The starting design was an antibody Fv set against a helix-turn-helix transcriptional regulator from Alphaproteobacteria. Numbering runs sequentially along each chain.

Target: MSLLASQCRAARALLAWSQDDLVGASKVTKSTIANFEAGKRNPYERTLDDLRAAFEAAGVEFIGAGTASPEGGAGVRLKGGA

Starting design: VH: QVQLQESGPGLVKPSETLSLTCTVSGGSVSNGIYFWGWIRQPPGKGLEWIGSILPGRRKFYNPSLKSRVTISVDTSKNQFSLKMNSMTAADTAVYYCARSEIVKRDSGSGKYGLAIDYWGQGTLVTVSS VL: QSALTQPPSVSGAPGQRVAISCTGSSAYIGSRSSVHWYQQLPRTAPKLLIYGSDERPSGVPDRFSGSQSGTSASLVITGLQPEDEADYFCQSYVTSSQQTVFGTGTKVTVL

Predicted structure:
Amino acid sequence: MSLLASQCRAARALLAWSQDDLVGASKVTKSTIANFEAGKRNPYERTLDDLRAAFEAAGVEFIGAGTASPEGGAGVRLKGGA
Amino acid sequence: QVQLQESGPGLVKPSETLSLTCTVSGGSVSNGIYFWGWIRQPPGKGLEWIGSILPGRRKFYNPSLKSRVTISVDTSKNQFSLKMNSMTAADTAVYYCARSEIVKRDSGSGKYGLAIDYWGQGTLVTVSS
Amino acid sequence: QSALTQPPSVSGAPGQRVAISCTGSSAYIGSRSSVHWYQQLPRTAPKLLIYGSDERPSGVPDRFSGSQSGTSASLVITGLQPEDEADYFCQSYVTSSQQTVFGTGTKVTVL
């Protein structure tokens, strides 16, 4: 399941992470993250997996469109309710 | 280089609460990508993870200890702390504070881990009447 | 259910090779987790020896190597030296519950 730019921004907000924090946690470059979140670039799937892994290690769960409800959009939440 | 130093009592009576503090130097406890945690080791035994805190309000606890453990951060003193209620003789151990970092194995694999890159020297806590 | 199982002890003469296994169920060593290794010299704190299954921190000699396959990981020490006599622990991070788990530990004896 691909990571959306909006999910990336929301996950950072849930963890109070800056883009620089995400660089540190994921080892994805600042320019790649910034261009992705701004909608200027769609990174390769391997890069999106690296970003997702960093967030998941920190306890973030990604929700695909339609998985929480038939008409629900993509989302992100903290695992374990916190 | 980051250094971690535990402080607190070496002797605790049964049923009382253990309170330990870890002082961080050469780094900031408020750095948002590091997990700050506690591990213990009964004399001559293996390692047991107690819990960790990721600054930004994420706390993670060993399920077997969760009901009696609290980990907290004091950013003004650059410290984090462990409180463990209802101590028994089985809780006698060396207690280590630790910093952990997110580690990916391969680019694009989605495989990751949480590695402890700095350990305190440890403090023995004995639970005895 | 044991979290991560290691042999209690291994031994070798100076210059020899020893290997330490770390095994668990897919809940503990799965497709999304990597295994780390710690060396604990007598009466000291553990220190990180191998991370990400096969990476060495700065300062760790290349005679220490790690690997991971399936639900198993391995630490290999070649050119065994007297100072390698220590306890060795594997560690994983359970991705479904965000738990850190350690292996049962292995004492390495240099003969």

Heavy-chain CDR-H1 rested on target W17 and the helix bearing D21, G24 and A25. CDR-H3 reached from target K27 across the helix running through D50 and A57, while CDR-H2 and light-chain CDR-L3 gathered around target A57, A58, G59 and K79. All structures and binding effects here came from computation rather than measurement.

## Variant 1

Heavy-chain R58L+S109P replaced an arginine that lay against target L15 and L78 and hydrogen-bonded to the backbone of A58, G59 and K79, plus a serine with no steady contact. Against the starting design, predicted binding was equivalent. The pose shifted, L58 settled on target G59 and L78, and CDR-H3 lost hydrogen bonds. New packing elsewhere may have compensated.

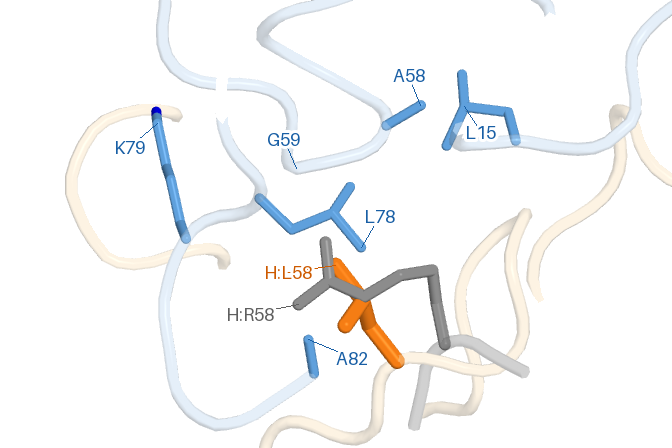
Heavy-chain R58L near target L15, G59 and L78, with the old side chain gray, the new one orange and target residues blue. These views use one predicted model apiece and draw its polar contacts as dashes; some don't hold up in repeat predictions, and the text doesn't count them.

## Variant 2

Heavy-chain I33D came with light-chain S96N. I33 packed against target W17, D21, G24 and A25, while S96 grazed K79. Calculations indicated that the pair strongly disfavored complex formation. No reliable pose emerged. A carboxylate would plausibly suffer beside target W17 and the acidic D21, though neither swap was tested alone.

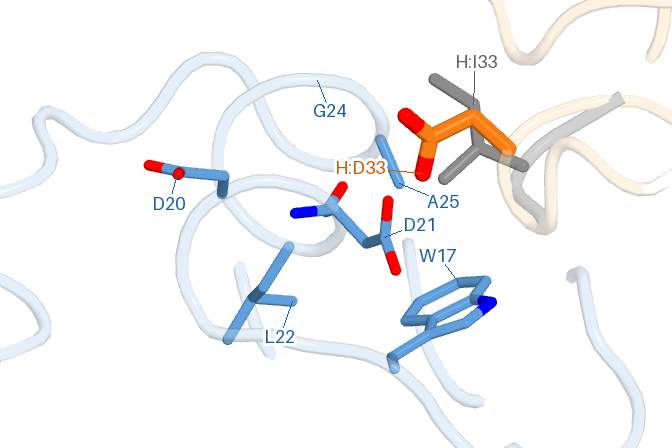
Heavy-chain I33D, laid onto the earlier design's pose, near target W17, D21 and A25.

## Variant 3

Heavy-chain I102T+G110N changed an isoleucine resting on target A57 and a glycine skimming D49 and A53. The pair was flagged for a possible large affinity loss. T102 bonded to the target A25 backbone instead, and CDR-H3 lost hydrogen bonds to S26 and D50. Reduced nonpolar cover or a less pliable loop could have been responsible.

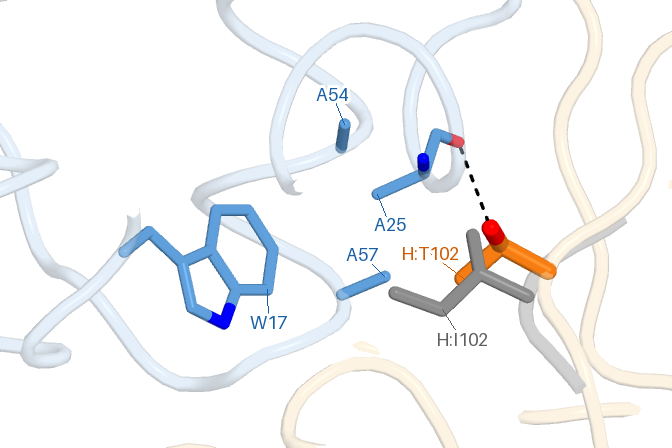
Heavy-chain I102T near target A25 and A57.

## Variant 4

Heavy-chain P55N+Y112M altered a CDR-H2 proline without steady contact and a CDR-H3 tyrosine lying across target A53, E56 and A57. This variant was expected to improve binding, and it became the incumbent. N55 hydrogen-bonded to the target L15 backbone, M112 lay against S26, D50, A53 and A54, and neighboring CDR-H3 residues engaged R46, D49 and D50. These gains apparently outweighed lost contacts, including those of heavy-chain R58 with target L78 and K79.

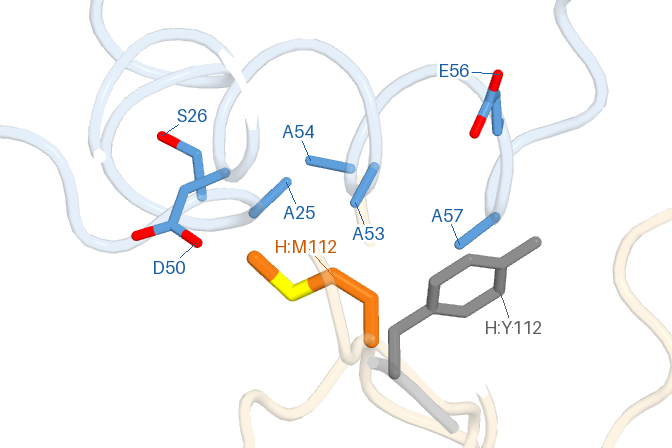
Heavy-chain Y112M among target S26, D50, A53 and A57.

## Variant 5

Heavy-chain G32P joined light-chain S34A+Q98N. G32 made a backbone hydrogen bond to target W17, S34 had no steady partner, and Q98 sat on target G59. Predicted binding was stronger than the incumbent's, so all three were carried forward. P32 kept the bond and added packing on target D21, while N98 bonded to the backbone of E56 and A57. Proline may have steadied CDR-H1, and the shorter amide may have fitted the helix end better.

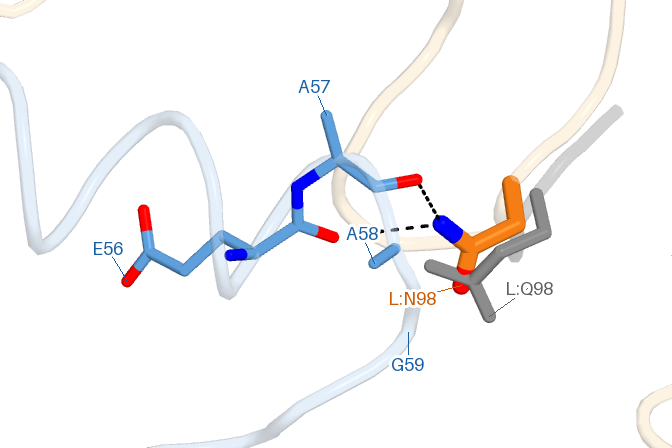
Light-chain Q98N beside target E56, A57 and G59.

## Variant 6

Heavy-chain I33E+K104I+M112R replaced the isoleucine on target W17, D21 and G24, the lysine salt-bridged to D50, and the methionine on S26, D50 and A53. By calculation, the trio greatly disfavored association. The model could not place the antibody with confidence. Two nonpolar contacts had become charged and a salt bridge had been removed, any of which might have hurt.

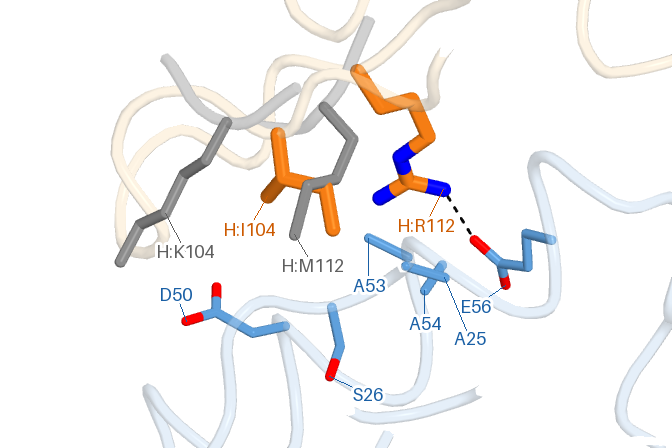
Heavy-chain M112R and K104I near target S26, D50 and A53.

## Variant 7

In heavy-chain L54G+R57F+I102L, the old residues packed on target A58, brushed L14 through A16, and packed on A57, respectively. The prediction pointed to a possible steep drop in affinity. L102 reached target W17, A57 and A58, but G54 and F57 made no steady contact. The pose moved and heavy-chain I33 left target W17 and G24, a likely part of the cost.

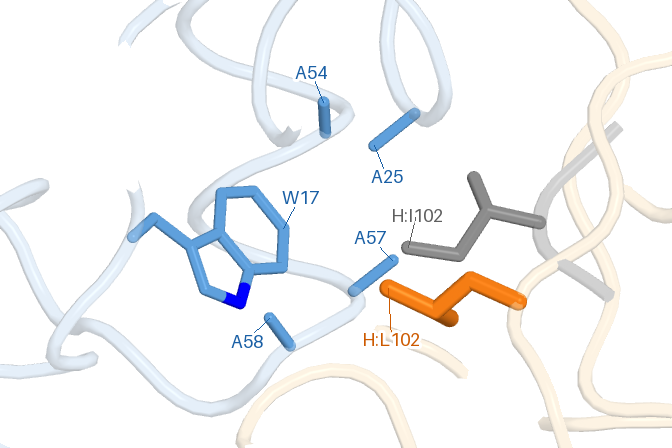
Heavy-chain I102L near target W17, A57 and A58.

## Variant 8

Heavy-chain R58L+S109P returned, with R58 now bonded to the backbone of target A58 and G59, and S109 resting on R46. The pair was expected to leave binding about as it was. L58 only grazed target L15 and A58, while P109 still met R46. The arginine's hydrogen bonds appeared dispensable.

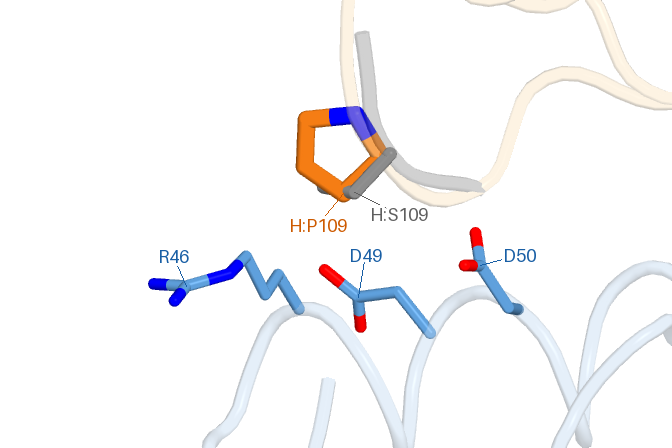
Heavy-chain S109P beside target R46, D49 and D50.

## Variant 9

Light-chain Y93T+N98L changed two CDR-L3 residues. Y93 packed on target A57 and bonded to its backbone, and N98 bonded to the backbone of E56 and A57. Modelled binding was far weaker than the incumbent's. T93 lost steady contact, and L98 merely packed on target A57 and G59. Helix ends expose backbone carbonyls, and these probably missed their hydrogen-bond donors.

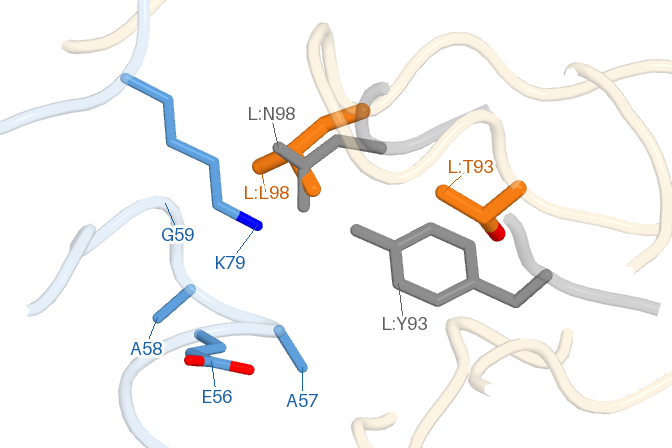
Light-chain N98L and Y93T around target E56, A57 and G59.

## Variant 10

Heavy-chain K59T+S109P swapped a CDR-H2 lysine with no steady partner and the serine on target R46. Calculations found this essentially neutral toward complex formation. P109 touched target R46 and D49, and T59 stayed clear, suggesting that little of consequence had changed.

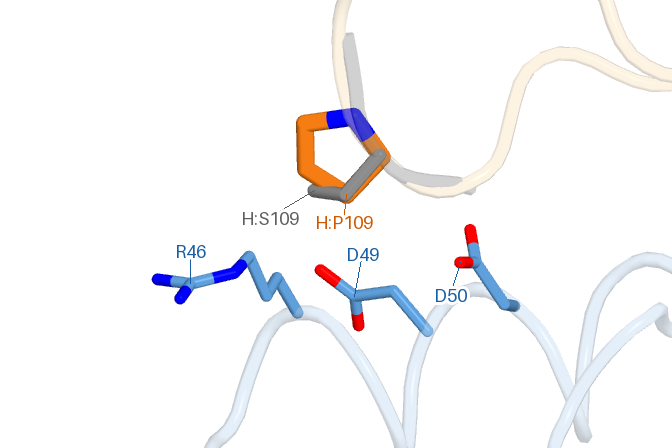
Heavy-chain S109P near target R46 and D49.

## Variant 11

Heavy-chain S109A was paired with light-chain R32V. The serine lay on target R46, and the arginine by now sat near the like-charged target R52. The predicted effect on affinity was little or none. A109 kept the contact and V32 made no steady one, so any repulsion relieved was probably minor.

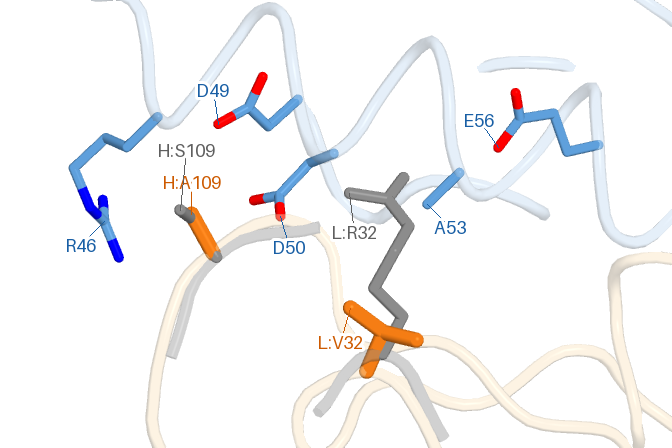
Heavy-chain S109A and light-chain R32V, with target R46, D49 and E56.

## Variant 12

Heavy-chain P32Y+E101K replaced the proline on target W17 and D21 and the glutamate salt-bridged to K27. The pair was expected to weaken binding. Y32 kept the backbone bond to target W17 and packed on A16, but K101 found no partner. Losing the salt bridge was a plausible cause, as was losing proline's rigidity.

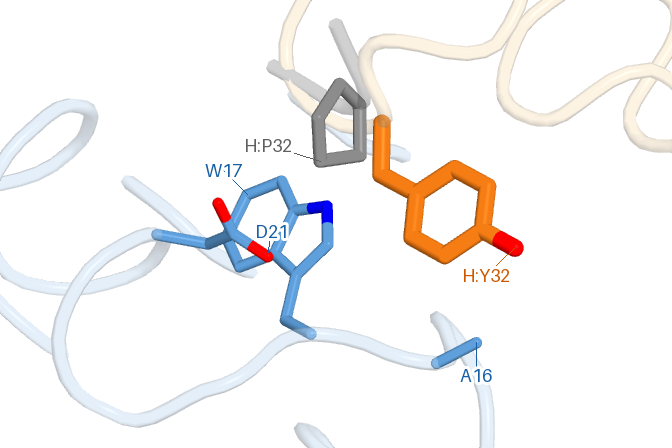
Heavy-chain P32Y near target A16, W17 and D21.

## Variant 13

Heavy-chain R57V+D106L+M112Y changed an arginine skimming target L14 through A16, an aspartate without steady contact, and the methionine on S26, D50 and A53. Computed binding roughly matched the incumbent's. Y112 packed on target D50 and A53 and hydrogen-bonded to D50, perhaps offsetting contacts lost by heavy-chain S109 and G110. Methionine therefore seemed not to be essential.

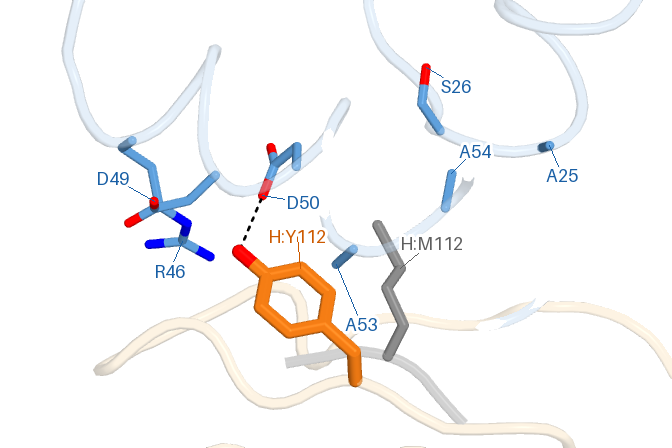
Heavy-chain M112Y near target S26, D50 and A53.

## Variant 14

Heavy-chain R58K+S109P accompanied light-chain S31T. R58 bonded to the backbone of target A58 and G59, S109 touched R46, and S31 had no steady partner. Calculations indicated no appreciable effect on complex formation. K58 bonded to the target K79 backbone instead and P109 stayed on R46, apparently an even trade.

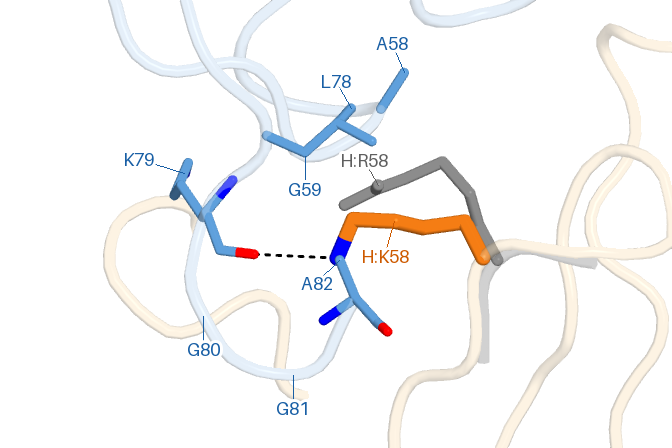
Heavy-chain R58K near target A58, G59 and K79.

## Variant 15

Heavy-chain R58L+K111S replaced the arginine bonded to target A58 and G59 and a CDR-H3 lysine lacking steady contact. The prediction flagged a possible affinity gain, and this became the incumbent. L58 and S111 touched the target only lightly, while heavy-chain M112 gained packing on target A54. Since R58L had been neutral alongside S109P, K111S may have helped the loop settle, but it was never isolated and the contacts explain little.

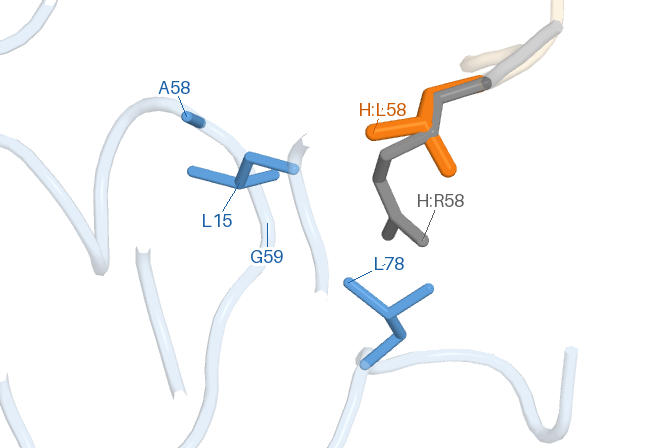
Heavy-chain R58L near target L15, A58 and L78.

## Variant 16

Heavy-chain S109P came with light-chain S33T. S109 now hydrogen-bonded to target D49, while S33 had no steady contact. Binding was expected to stay about the same. P109 traded that bond for packing on target R46, again suggesting a tolerant position.

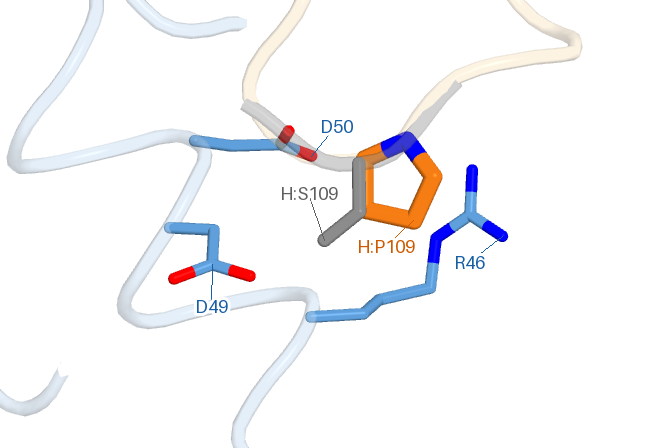
Heavy-chain S109P with target R46, D49 and D50.

## Variant 17

In heavy-chain R57N+I102A+M112T, R57 bonded to the target L14 backbone, I102 covered A25 and A57, and M112 covered S26, D50, A53 and A54. Predicted binding was weaker than the incumbent's. N57 lost the bond, A102 only brushed target A25, and T112 packed on A57 alone. The smaller side chains probably left this alanine-rich surface underfilled.

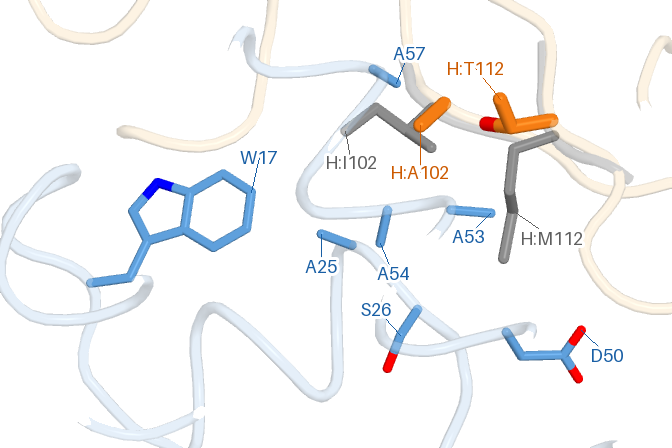
Heavy-chain M112T and I102A near target A25, A53, A54 and A57.

## Variant 18

Heavy-chain L58F+G110R enlarged a leucine grazing target L15, A58 and L78 and a glycine whose backbone bonded to D50. Calculations indicated that the pair disfavored complex formation. F58 packed on target L15, and R110 formed a salt bridge with D49 but approached the positive R46. Repulsion may have contributed, along with lost contacts at target L14, D49 and D50.

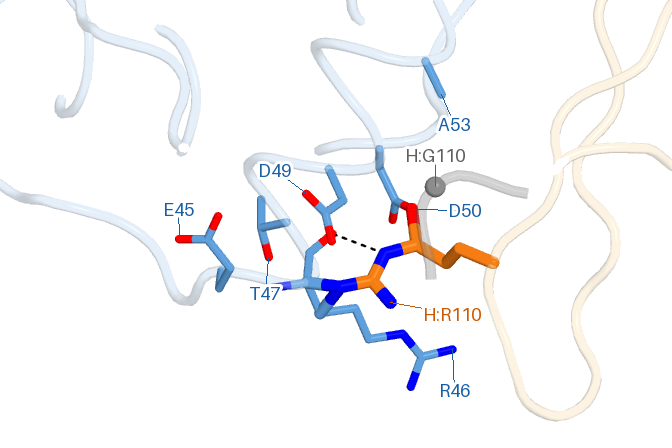
Heavy-chain G110R among target R46, D49 and D50.

## The resulting design

The best design overall was variant 15, carrying heavy-chain G32P+P55N+R58L+K111S+Y112M and light-chain S34A+Q98N. It was predicted to bind far better than the start, with a confidently modelled interface.

Final design: VH: QVQLQESGPGLVKPSETLSLTCTVSGGSVSNPIYFWGWIRQPPGKGLEWIGSILNGRLKFYNPSLKSRVTISVDTSKNQFSLKMNSMTAADTAVYYCARSEIVKRDSGSGSMGLAIDYWGQGTLVTVSS VL: QSALTQPPSVSGAPGQRVAISCTGSSAYIGSRSAVHWYQQLPRTAPKLLIYGSDERPSGVPDRFSGSQSGTSASLVITGLQPEDEADYFCQSYVTSSNQTVFGTGTKVTVL

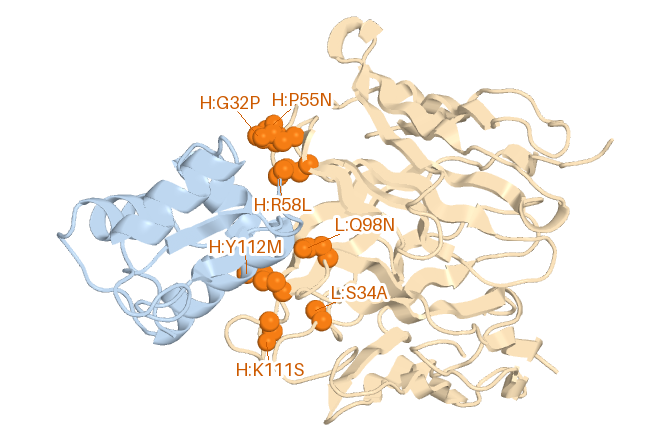
The final complex, with the target pale blue, the binder pale orange and side chains that differ from the start as orange spheres.

## What the target wants

Because swaps came in groups, these preferences remain inferences. The predictions favored nonpolar cover, with heavy-chain I33 on target W17 and G24, L54 on A58, I102 on A25 and A57, and a sizeable methionine or tyrosine at heavy-chain 112 over A53.

They also favored hydrogen bonds to exposed target backbone, from heavy-chain N55 at L15 and from light-chain Y93 and N98 at the E56–A57 helix end. Heavy-chain P32 suited target W17, and heavy-chain E101 and K104 complemented the charges of target K27 and D50. Heavy-chain 58 and 109 tolerated several side chains.

Variants fared worse in the predictions when they put an acid at heavy-chain 33, reversed the charge at 101, replaced I102 or enlarged G110, or when they removed the light-chain hydrogen bonds to the helix end.